Researcher: The site on this DNA repair protein, an MmcB-related protein from Methylocystis bryophila, mixes greasy side chains with acidic ones across helices and strands. How can a minibinder cover the first kind while accommodating the second?

The target is: MPAESFEALTLRPEQTRSVTKGTRILLRSLGHAVLSEFPLPNGRRADLAALGRDGSIRIVEVKSSLADFRADGKWRHYQPFCDRFYFAVPLALAESLLGGEIFPGEVGLIVADAYGAAVEREAPIQALAPAARRALLVRFGALAATRLHAALHPGEP

The starting binder is: MSRREKRRRLIRALIKIVEAMQNGESPTPDDFGRLVEAAAELGDPEVVERFRRIKRSYAEYIARRGDRDLIDEIRRELFEIAVRLLRARAA

Structure prediction before any mutation:
């Protein structure tokens, strides 16, 4: 019997890492620069932020349960900071979600594991205001440079 | 059984195999044979052929005792087929 148990709908840490890795690889294959754990001006952190060559900004959040989709609050906290927003989920959760009848129209869906990833449902564009875009591009670049410095010059201020 | 129900049954069987492999379990060649049969019942010849190739590749993987590149290619292909089947369900 298929395991539609609460455990099957709740991601274990290993599954979260696999979905995150597959999603990161997908986004990079599409030409985006990607940062993990991207801090936002509202104090939240996005699991992944992707910067396209055209200045487009995508945010992806890895979902751990079906309840997160039914609750409408979390993704709205990220929407002001990206042009497109996605949830990333493993195959089993994607099958359950697509079998359901409610999926927010403002959200894309990425399906991923350690070996593959695909955009299952494209997110509609909700373009950032110009001032928000500029601020987020500066934040992305500054964080990338800071992390690169730390990686290349450990112990140096 | 409707085409929609056949597709759903195939998707779930495939996902179960993918998850088992992610958990370190080894499917049997018969597991892939059942996927071939389910794809044939669905009437999707491209998917039938892809599962037949996977079944052959997996038999080679077993015979050659764990070619890492071969099993990774099989996992990638299984994922891609699952995505294809998920996309087709909206028809």
């Amino acid at each position: 019997m298929p395991a539609e148990s609460f455990e099957a709908l709740t991601l274990r840490p290993e599954q979260t890492r696999s979905v995150t890795k597959g999603t990161r690889i997908l986004l990079r294959s599409l030409g985006h620069a990607v940062l993990s754990e991207f801090p936002l001006p509202n104090g939240r952190r996005a699991d992944l932020a992707a910067l396209g060559r055209d200045g487009s900004i995508r945010i992806v959040e890895v979902k751990s349960s079906l309840a997160d989709f039914r609750a409408d609050g979390k993704w709205r906290h990220y929407q002001p900071f990206c042009d497109r927003f996605y949830f990333a989920v493993p195959l089993a959760l994607a099958e359950s979600l697509l079998g359901g009848e409610i999926f927010p129209g403002e959200v894309g869906l990425i399906v991923a594991d350690a070996y593959g990833a695909a955009v299952e449902r494209e997110a509609p564009i909700q373009a950032l205001a110009p001032a928000a875009r500029r601020a987020l591009l500066v934040r992305f670049g500054a964080l990338a440079a800071t992390r690169l410095h730390a990686a290349l010059h450990p112990g140096e201020p | 059984m409707s085409r929609r129900e056949k597709r759903r049954r195939l998707i779930r069987a495939l996902i179960k195999i993918v998850e088992a492999m992610q958990n370190g379990e080894s499917p049997t060649p018969d597991d892939f044979g059942r996927l071939v049969e389910a794809a044939a019942e669905l009437g999707d010849p491209e998917v039938v052929e892809r599962f037949r190739r996977i079944k052959r590749s997996y038999a080679e993987y077993i015979a050659r005792r764990g070619d890492r590149d071969l099993i990774d290619e099989i996992r990638r292909e299984l994922f891609e087929i699952a995505v294809r089947l998920l996309r087709a369900r909206a028809a």

Modeller: Its first and fourth helices face that site. All structures and effects here come from computation, not experiment. Each variant is compared with the template, the best design so far.

Researcher: Binder D72 grazes target Y115, A82 rests on target L91, and L86 on target E95. Does D72E/A82V/L86I do anything to binding?

Modeller: Yes, it is predicted to weaken it greatly, and no reliable complex emerges. Valine and isoleucine branch close to the backbone and may fit poorly here, but no single substitution can be blamed.

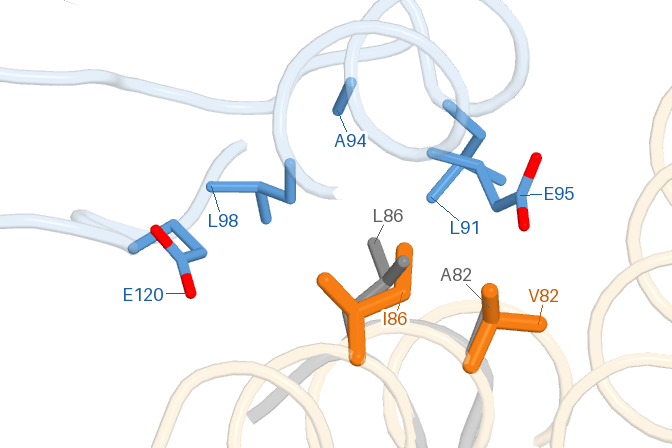
Binder L86I and A82V near target L91 and E95, with old side chains gray, new ones orange and target residues blue. Only one of the repeated predictions is pictured each time, with dashes for its possible hydrogen bonds; only those that persist from model to model count as bonds in the text.

Researcher: Binder R12 forms a salt bridge with target E95, which L86 also touches, while F79 lies against target L91, V111, A112, D113, G116 and A117. How does R12M/F79V/L86V affect the favourability of binding?

Modeller: It drops steeply in the prediction, leaving no dependable pose. Losing a charge pair while shrinking two hydrophobic side chains probably removes too much.

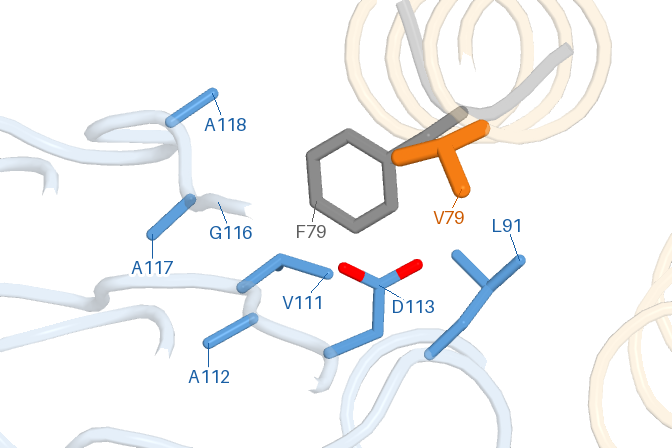
Binder F79V beside target L91, V111 and A117.

Researcher: Take that broadly contacting phenylalanine alone. Is the F79N variant a weaker or stronger partner?

Modeller: Far weaker, the prediction suggests, with no settled placement. Small, polar asparagine presumably cannot cover the largely nonpolar patch beneath the ring.

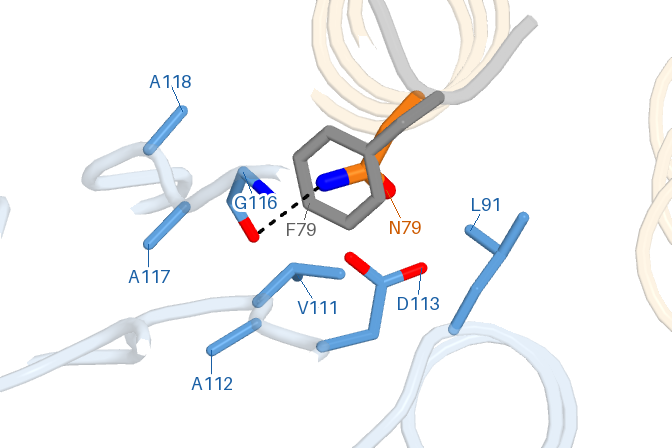
Binder F79N beside target L91, V111 and D113.

Researcher: With R12D, at the binder arginine paired with target E95, would the design lose grip?

Modeller: Yes, its modelled grip loosens. The aspartate sits near E95, so repulsion probably replaces attraction.

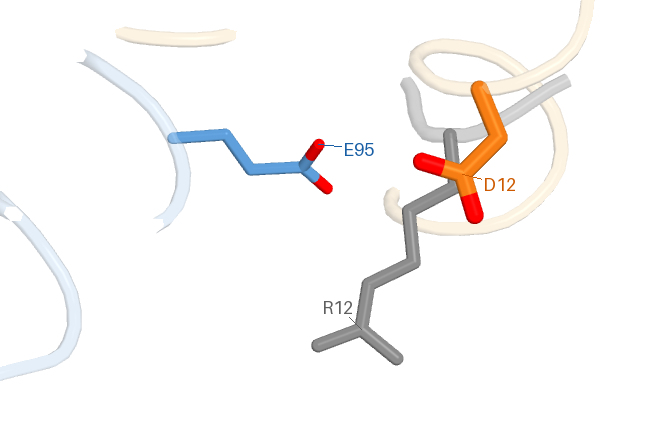
Binder R12D beside target E95.

Researcher: Binder I11 only brushes target E95. What does I11F do?

Modeller: It strengthens predicted binding. The ring lies against target L91 and E95, probably burying surface that isoleucine cannot reach. Binder R76 also gains contact with target Y115, and L86 with target A94, while I15 loses target E95 and Q22 no longer lies against target D113. This becomes the template.

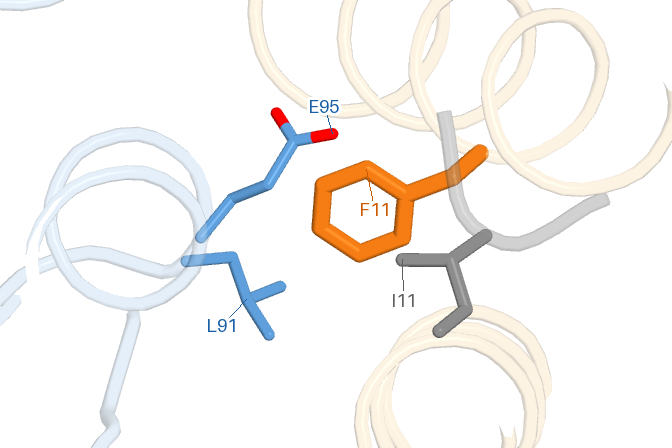
Binder I11F beside target L91 and E95.

Researcher: Binder A82 sits against target L91. Does A82W do anything to binding?

Modeller: Yes, predicted binding is much weaker, and the binder finds no convincing position. Where a methyl group already reaches the target, tryptophan likely has no room.

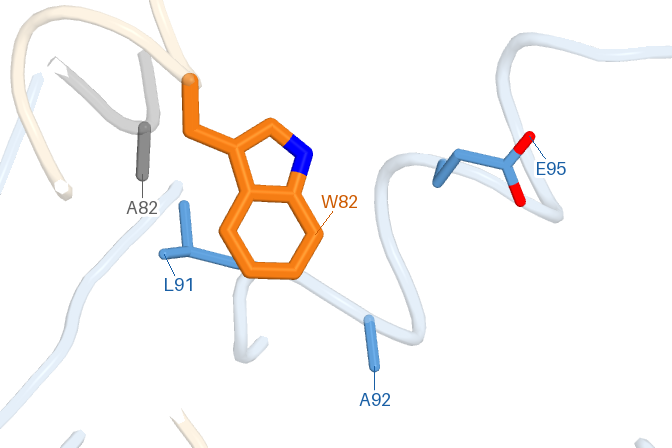
Binder A82W near target L91, A92 and E95.

Researcher: Binder F79 spans target L91 and the strand residues, including acidic D113. How does F79K affect favourability?

Modeller: Computed favourability falls sharply, with no trustworthy complex. Any attraction to D113 seems insufficient to pay for losing the ring and putting a charge on a greasy patch.

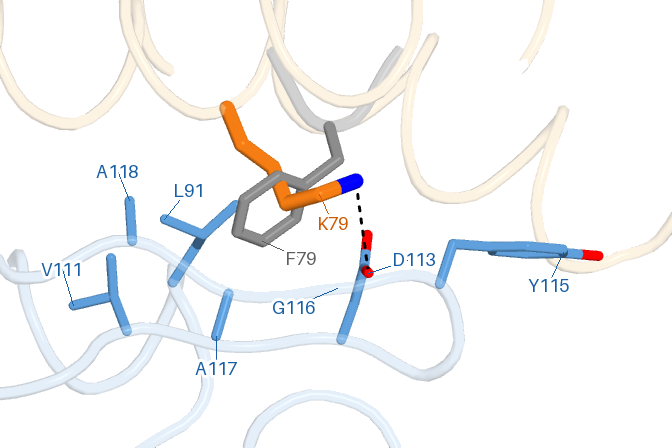
Binder F79K near target L91, V111 and D113.

Researcher: V47, in the binder's third helix, has no lasting target contact. Is V47A a weaker or stronger partner?

Modeller: Apparently neither, as modelled. Alanine also stays clear of the target, which probably explains it. The template keeps valine.

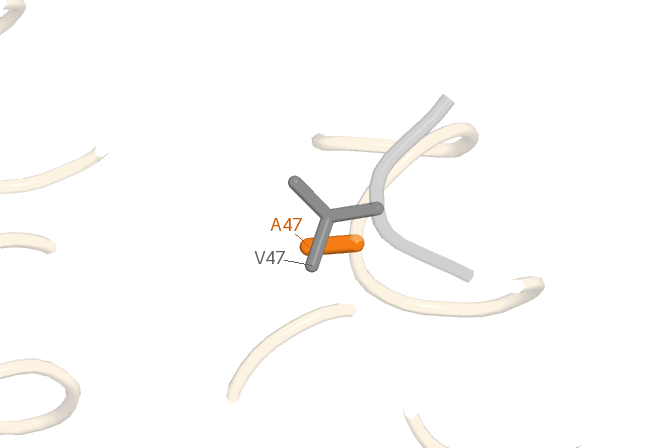
Binder V47A, with no target residue near enough to draw.

Researcher: Binder E19 hydrogen-bonds to target Q15. Would E19L lose grip?

Modeller: No, its predicted grip stays about the same. Leucine skims target F6, L9, Q15 and A92, perhaps offsetting the lost bond. It is not carried forward.

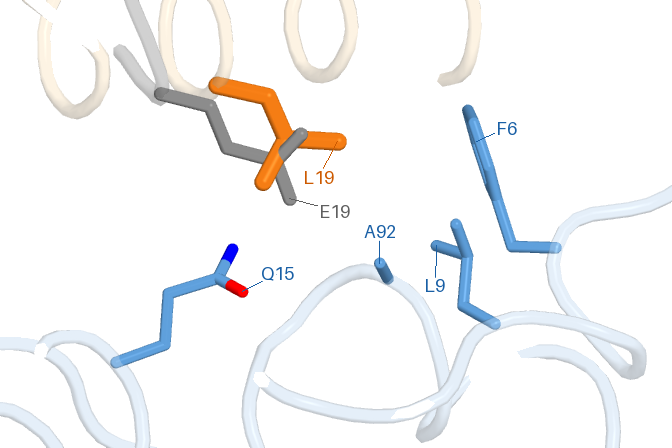
Binder E19L near target F6, L9, Q15 and A92.

Researcher: R87, in the binder's fourth helix, lies along target E120 and forms a salt bridge with it. What does R87I do?

Modeller: It greatly weakens computed binding. Isoleucine hardly reaches E120, suggesting that arginine's length and positive charge matter here.

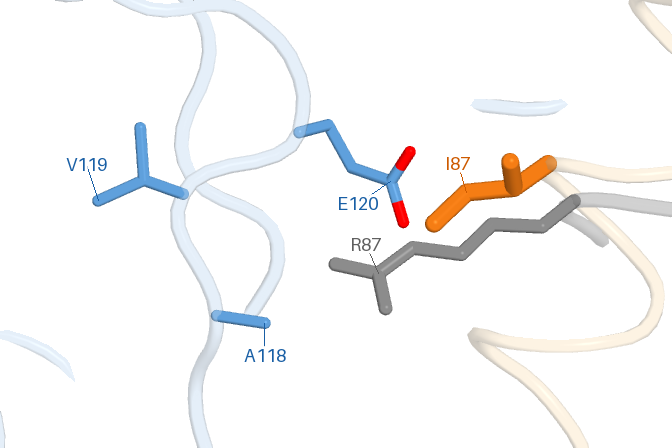
Binder R87I near target A118, V119 and E120.

Researcher: Binder R8 grazes target E95, F11 covers target L91 and E95, and A82 meets L91. Does R8L/F11L/A82S do anything?

Modeller: Yes, it weakens predicted binding. Both leucines rest against E95 and serine still meets L91, but position 11 loses L91. That loss is a plausible cause, though it is not isolated.

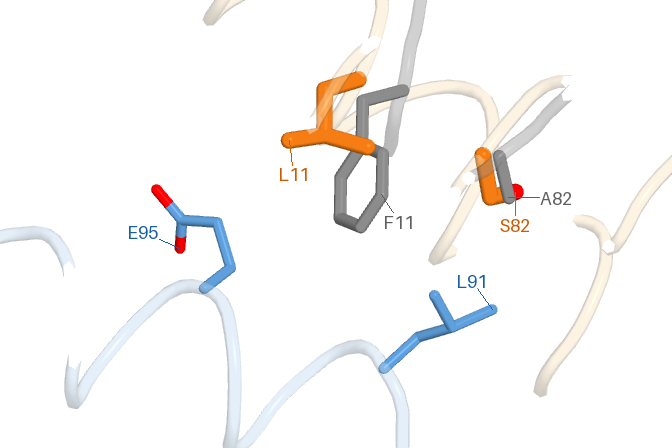
Binder F11L and A82S beside target L91 and E95.

Researcher: Neither R4 in the binder's first helix nor its terminal A91 steadily touches the target. How does R4Q/A91R affect favourability?

Modeller: It goes up in the prediction. Neither new residue makes a steady contact, but binder R7 gains a salt bridge with target E95. Any benefit seems indirect and cannot be assigned to either substitution. Both enter the template.

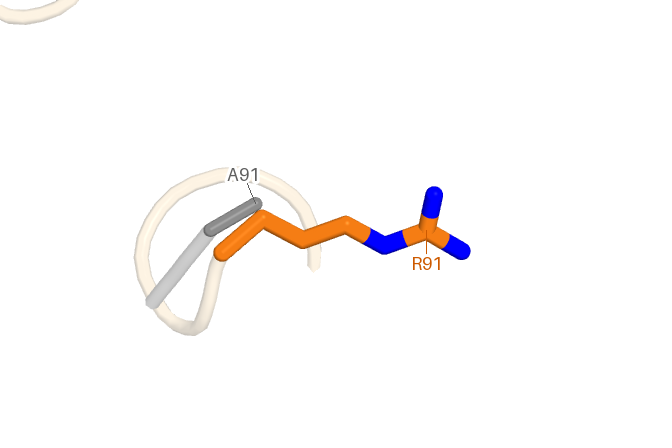
Binder A91R, with no target residue near enough to draw.

Researcher: Binder I15 contacts target L91 and A92, while K55 has no steady partner there. Is I15V/K55R weaker or stronger?

Modeller: Neither, by the prediction. Valine keeps both contacts and R55 makes none. The binder's R7 salt bridge disappears, so that pairing may not be essential. The template stays.

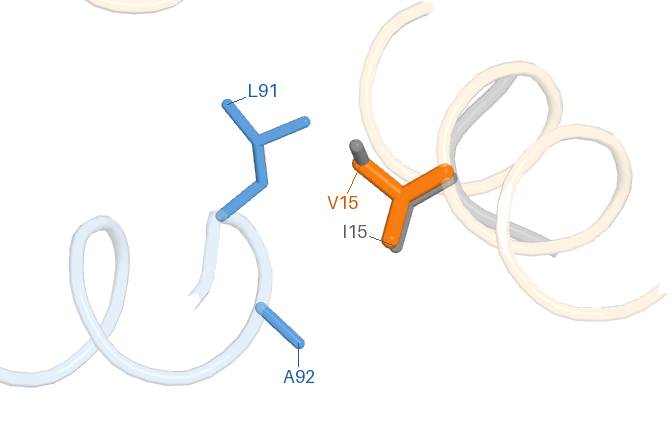
Binder I15V beside target L91 and A92.

Researcher: S57, in the binder's third helix, makes no steady target contact. Would S57L lose grip?

Modeller: Yes, its grip is expected to loosen. Leucine does not engage the target either, so the contacts offer no explanation.

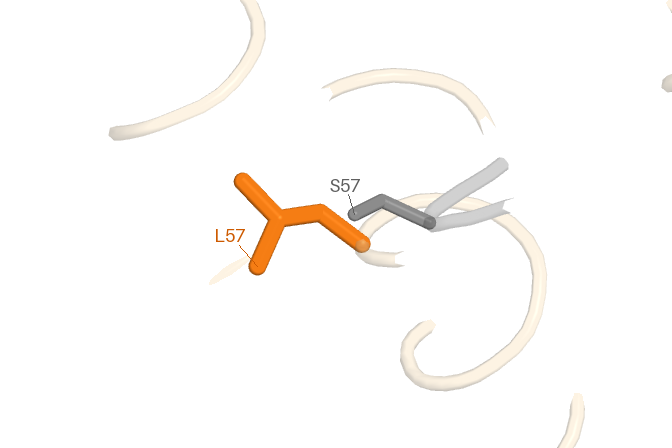
Binder S57L, with no target residue near enough to draw.

Researcher: In the template, binder D72 rests on target Y115, F79 fills its broad patch, and R89 lies against target L98. What does D72G/F79L/R89K do?

Modeller: It weakens modelled binding severely. Glycine loses Y115, lysine only brushes L98, and leucine keeps just target L91, V111 and A117. Binder V83 gains target V111 and E120, and R87 hydrogen-bonds to the E120 backbone, but the R7 and R87 salt bridges vanish. Losing the ring probably contributes, as with the other F79 variants, without being separable here.

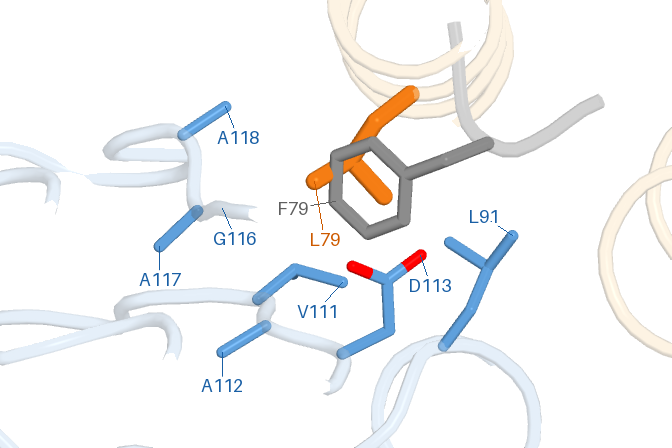
Binder F79L beside target L91, V111 and A117.

Researcher: Binder R3 has no steady target contact, V18 grazes target D113, and A82 meets target L91. Does R3Y/V18I/A82G do anything?

Modeller: Yes, it strengthens predicted binding. Tyrosine makes no steady contact, isoleucine lightly touches L91 and D113, and glycine only skims L91. Less bulk at 82 might ease a tight fit, but the contacts do not clearly explain the gain. All three join the template.

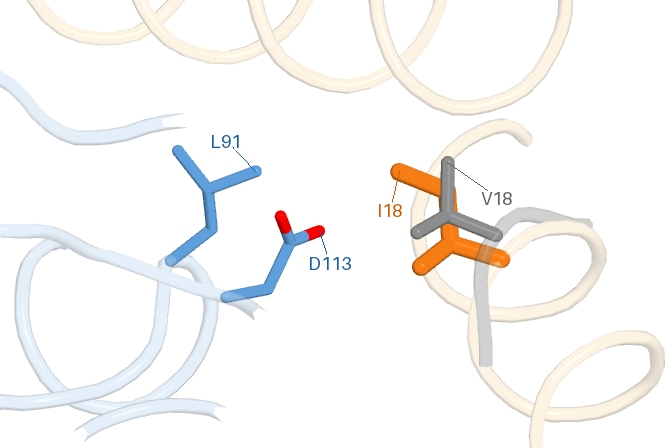
Binder V18I near target L91 and D113.

Researcher: Binder F11 covers target L91 and E95, V83 rests on target A118, and L86 on target A94, E95, L98 and E120. How does F11Y/V83E/L86E affect favourability?

Modeller: It plunges in the prediction, and no credible pose remains. The new glutamates would bring negative charge to nonpolar contacts near the target's own acids, a likely penalty. The tyrosine's share is unknown.

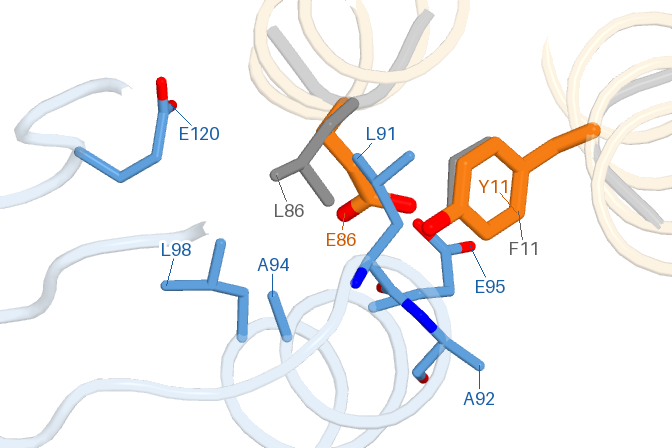
Binder L86E and F11Y laid onto the template's pose, near target L91, E95, L98 and E120.

Researcher: Binder R8 just brushes target E95, and E25, in a loop, has no steady target contact. Is R8L/E25Q a weaker or stronger partner?

Modeller: Apparently neither, in the model. Leucine settles against E95, as does binder R89, and binder N23 hydrogen-bonds to target R12, yet these bring no clear gain. Since R8L is tolerated here, the earlier R8L/F11L/A82S loss more likely comes from its other substitutions. The template is unchanged.

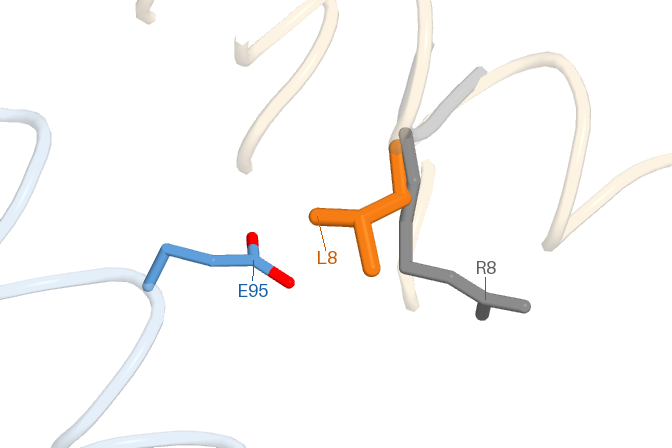
Binder R8L beside target E95.

Researcher: Which design is best overall?

Modeller: The one carrying R3Y/R4Q/I11F/V18I/A82G/A91R. It is predicted to bind far better than the start, with a confidently modelled interface.

Its sequence is: MSYQEKRRRLFRALIKIIEAMQNGESPTPDDFGRLVEAAAELGDPEVVERFRRIKRSYAEYIARRGDRDLIDEIRRELFEIGVRLLRARAR

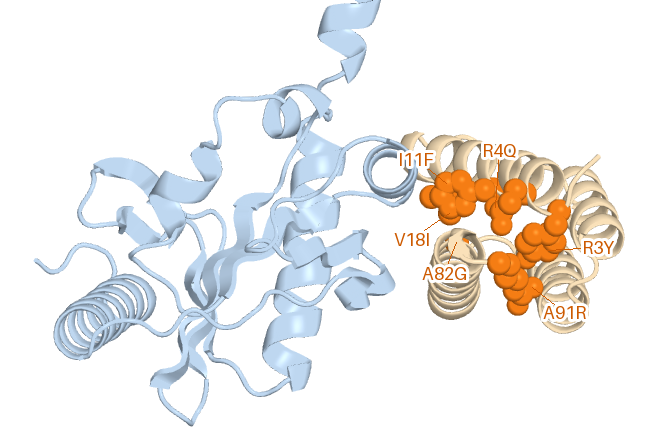
The final complex, with the target pale blue, the binder pale orange and side chains that differ from the start as orange spheres.

Researcher: What does this target want from a binder?

Modeller: The predictions favour a hydrophobic centre with positive charges around it. Phenylalanine at binder position 79 covers target L91 and the neighbouring strand residues, and another at 11 covers L91 and E95. Position 15 takes isoleucine or valine against L91. Position 82 appears to need something tiny, such as alanine or glycine. Nonpolar V83 and L86 extend the contact over target A118, A94 and L98, although their substitutions appear only in combinations.

At the edges, the predictions favour binder R87 paired with target E120, and arginine over aspartate at binder position 12. In the final model, binder R7 pairs with target E95, binder D72, R75 and R76 gather around target Y115, and binder R89 meets target L98. They argue against small, polar or charged replacements for F79, bulk at 82, giving up R87, and acidic side chains facing the target's E95 or E120.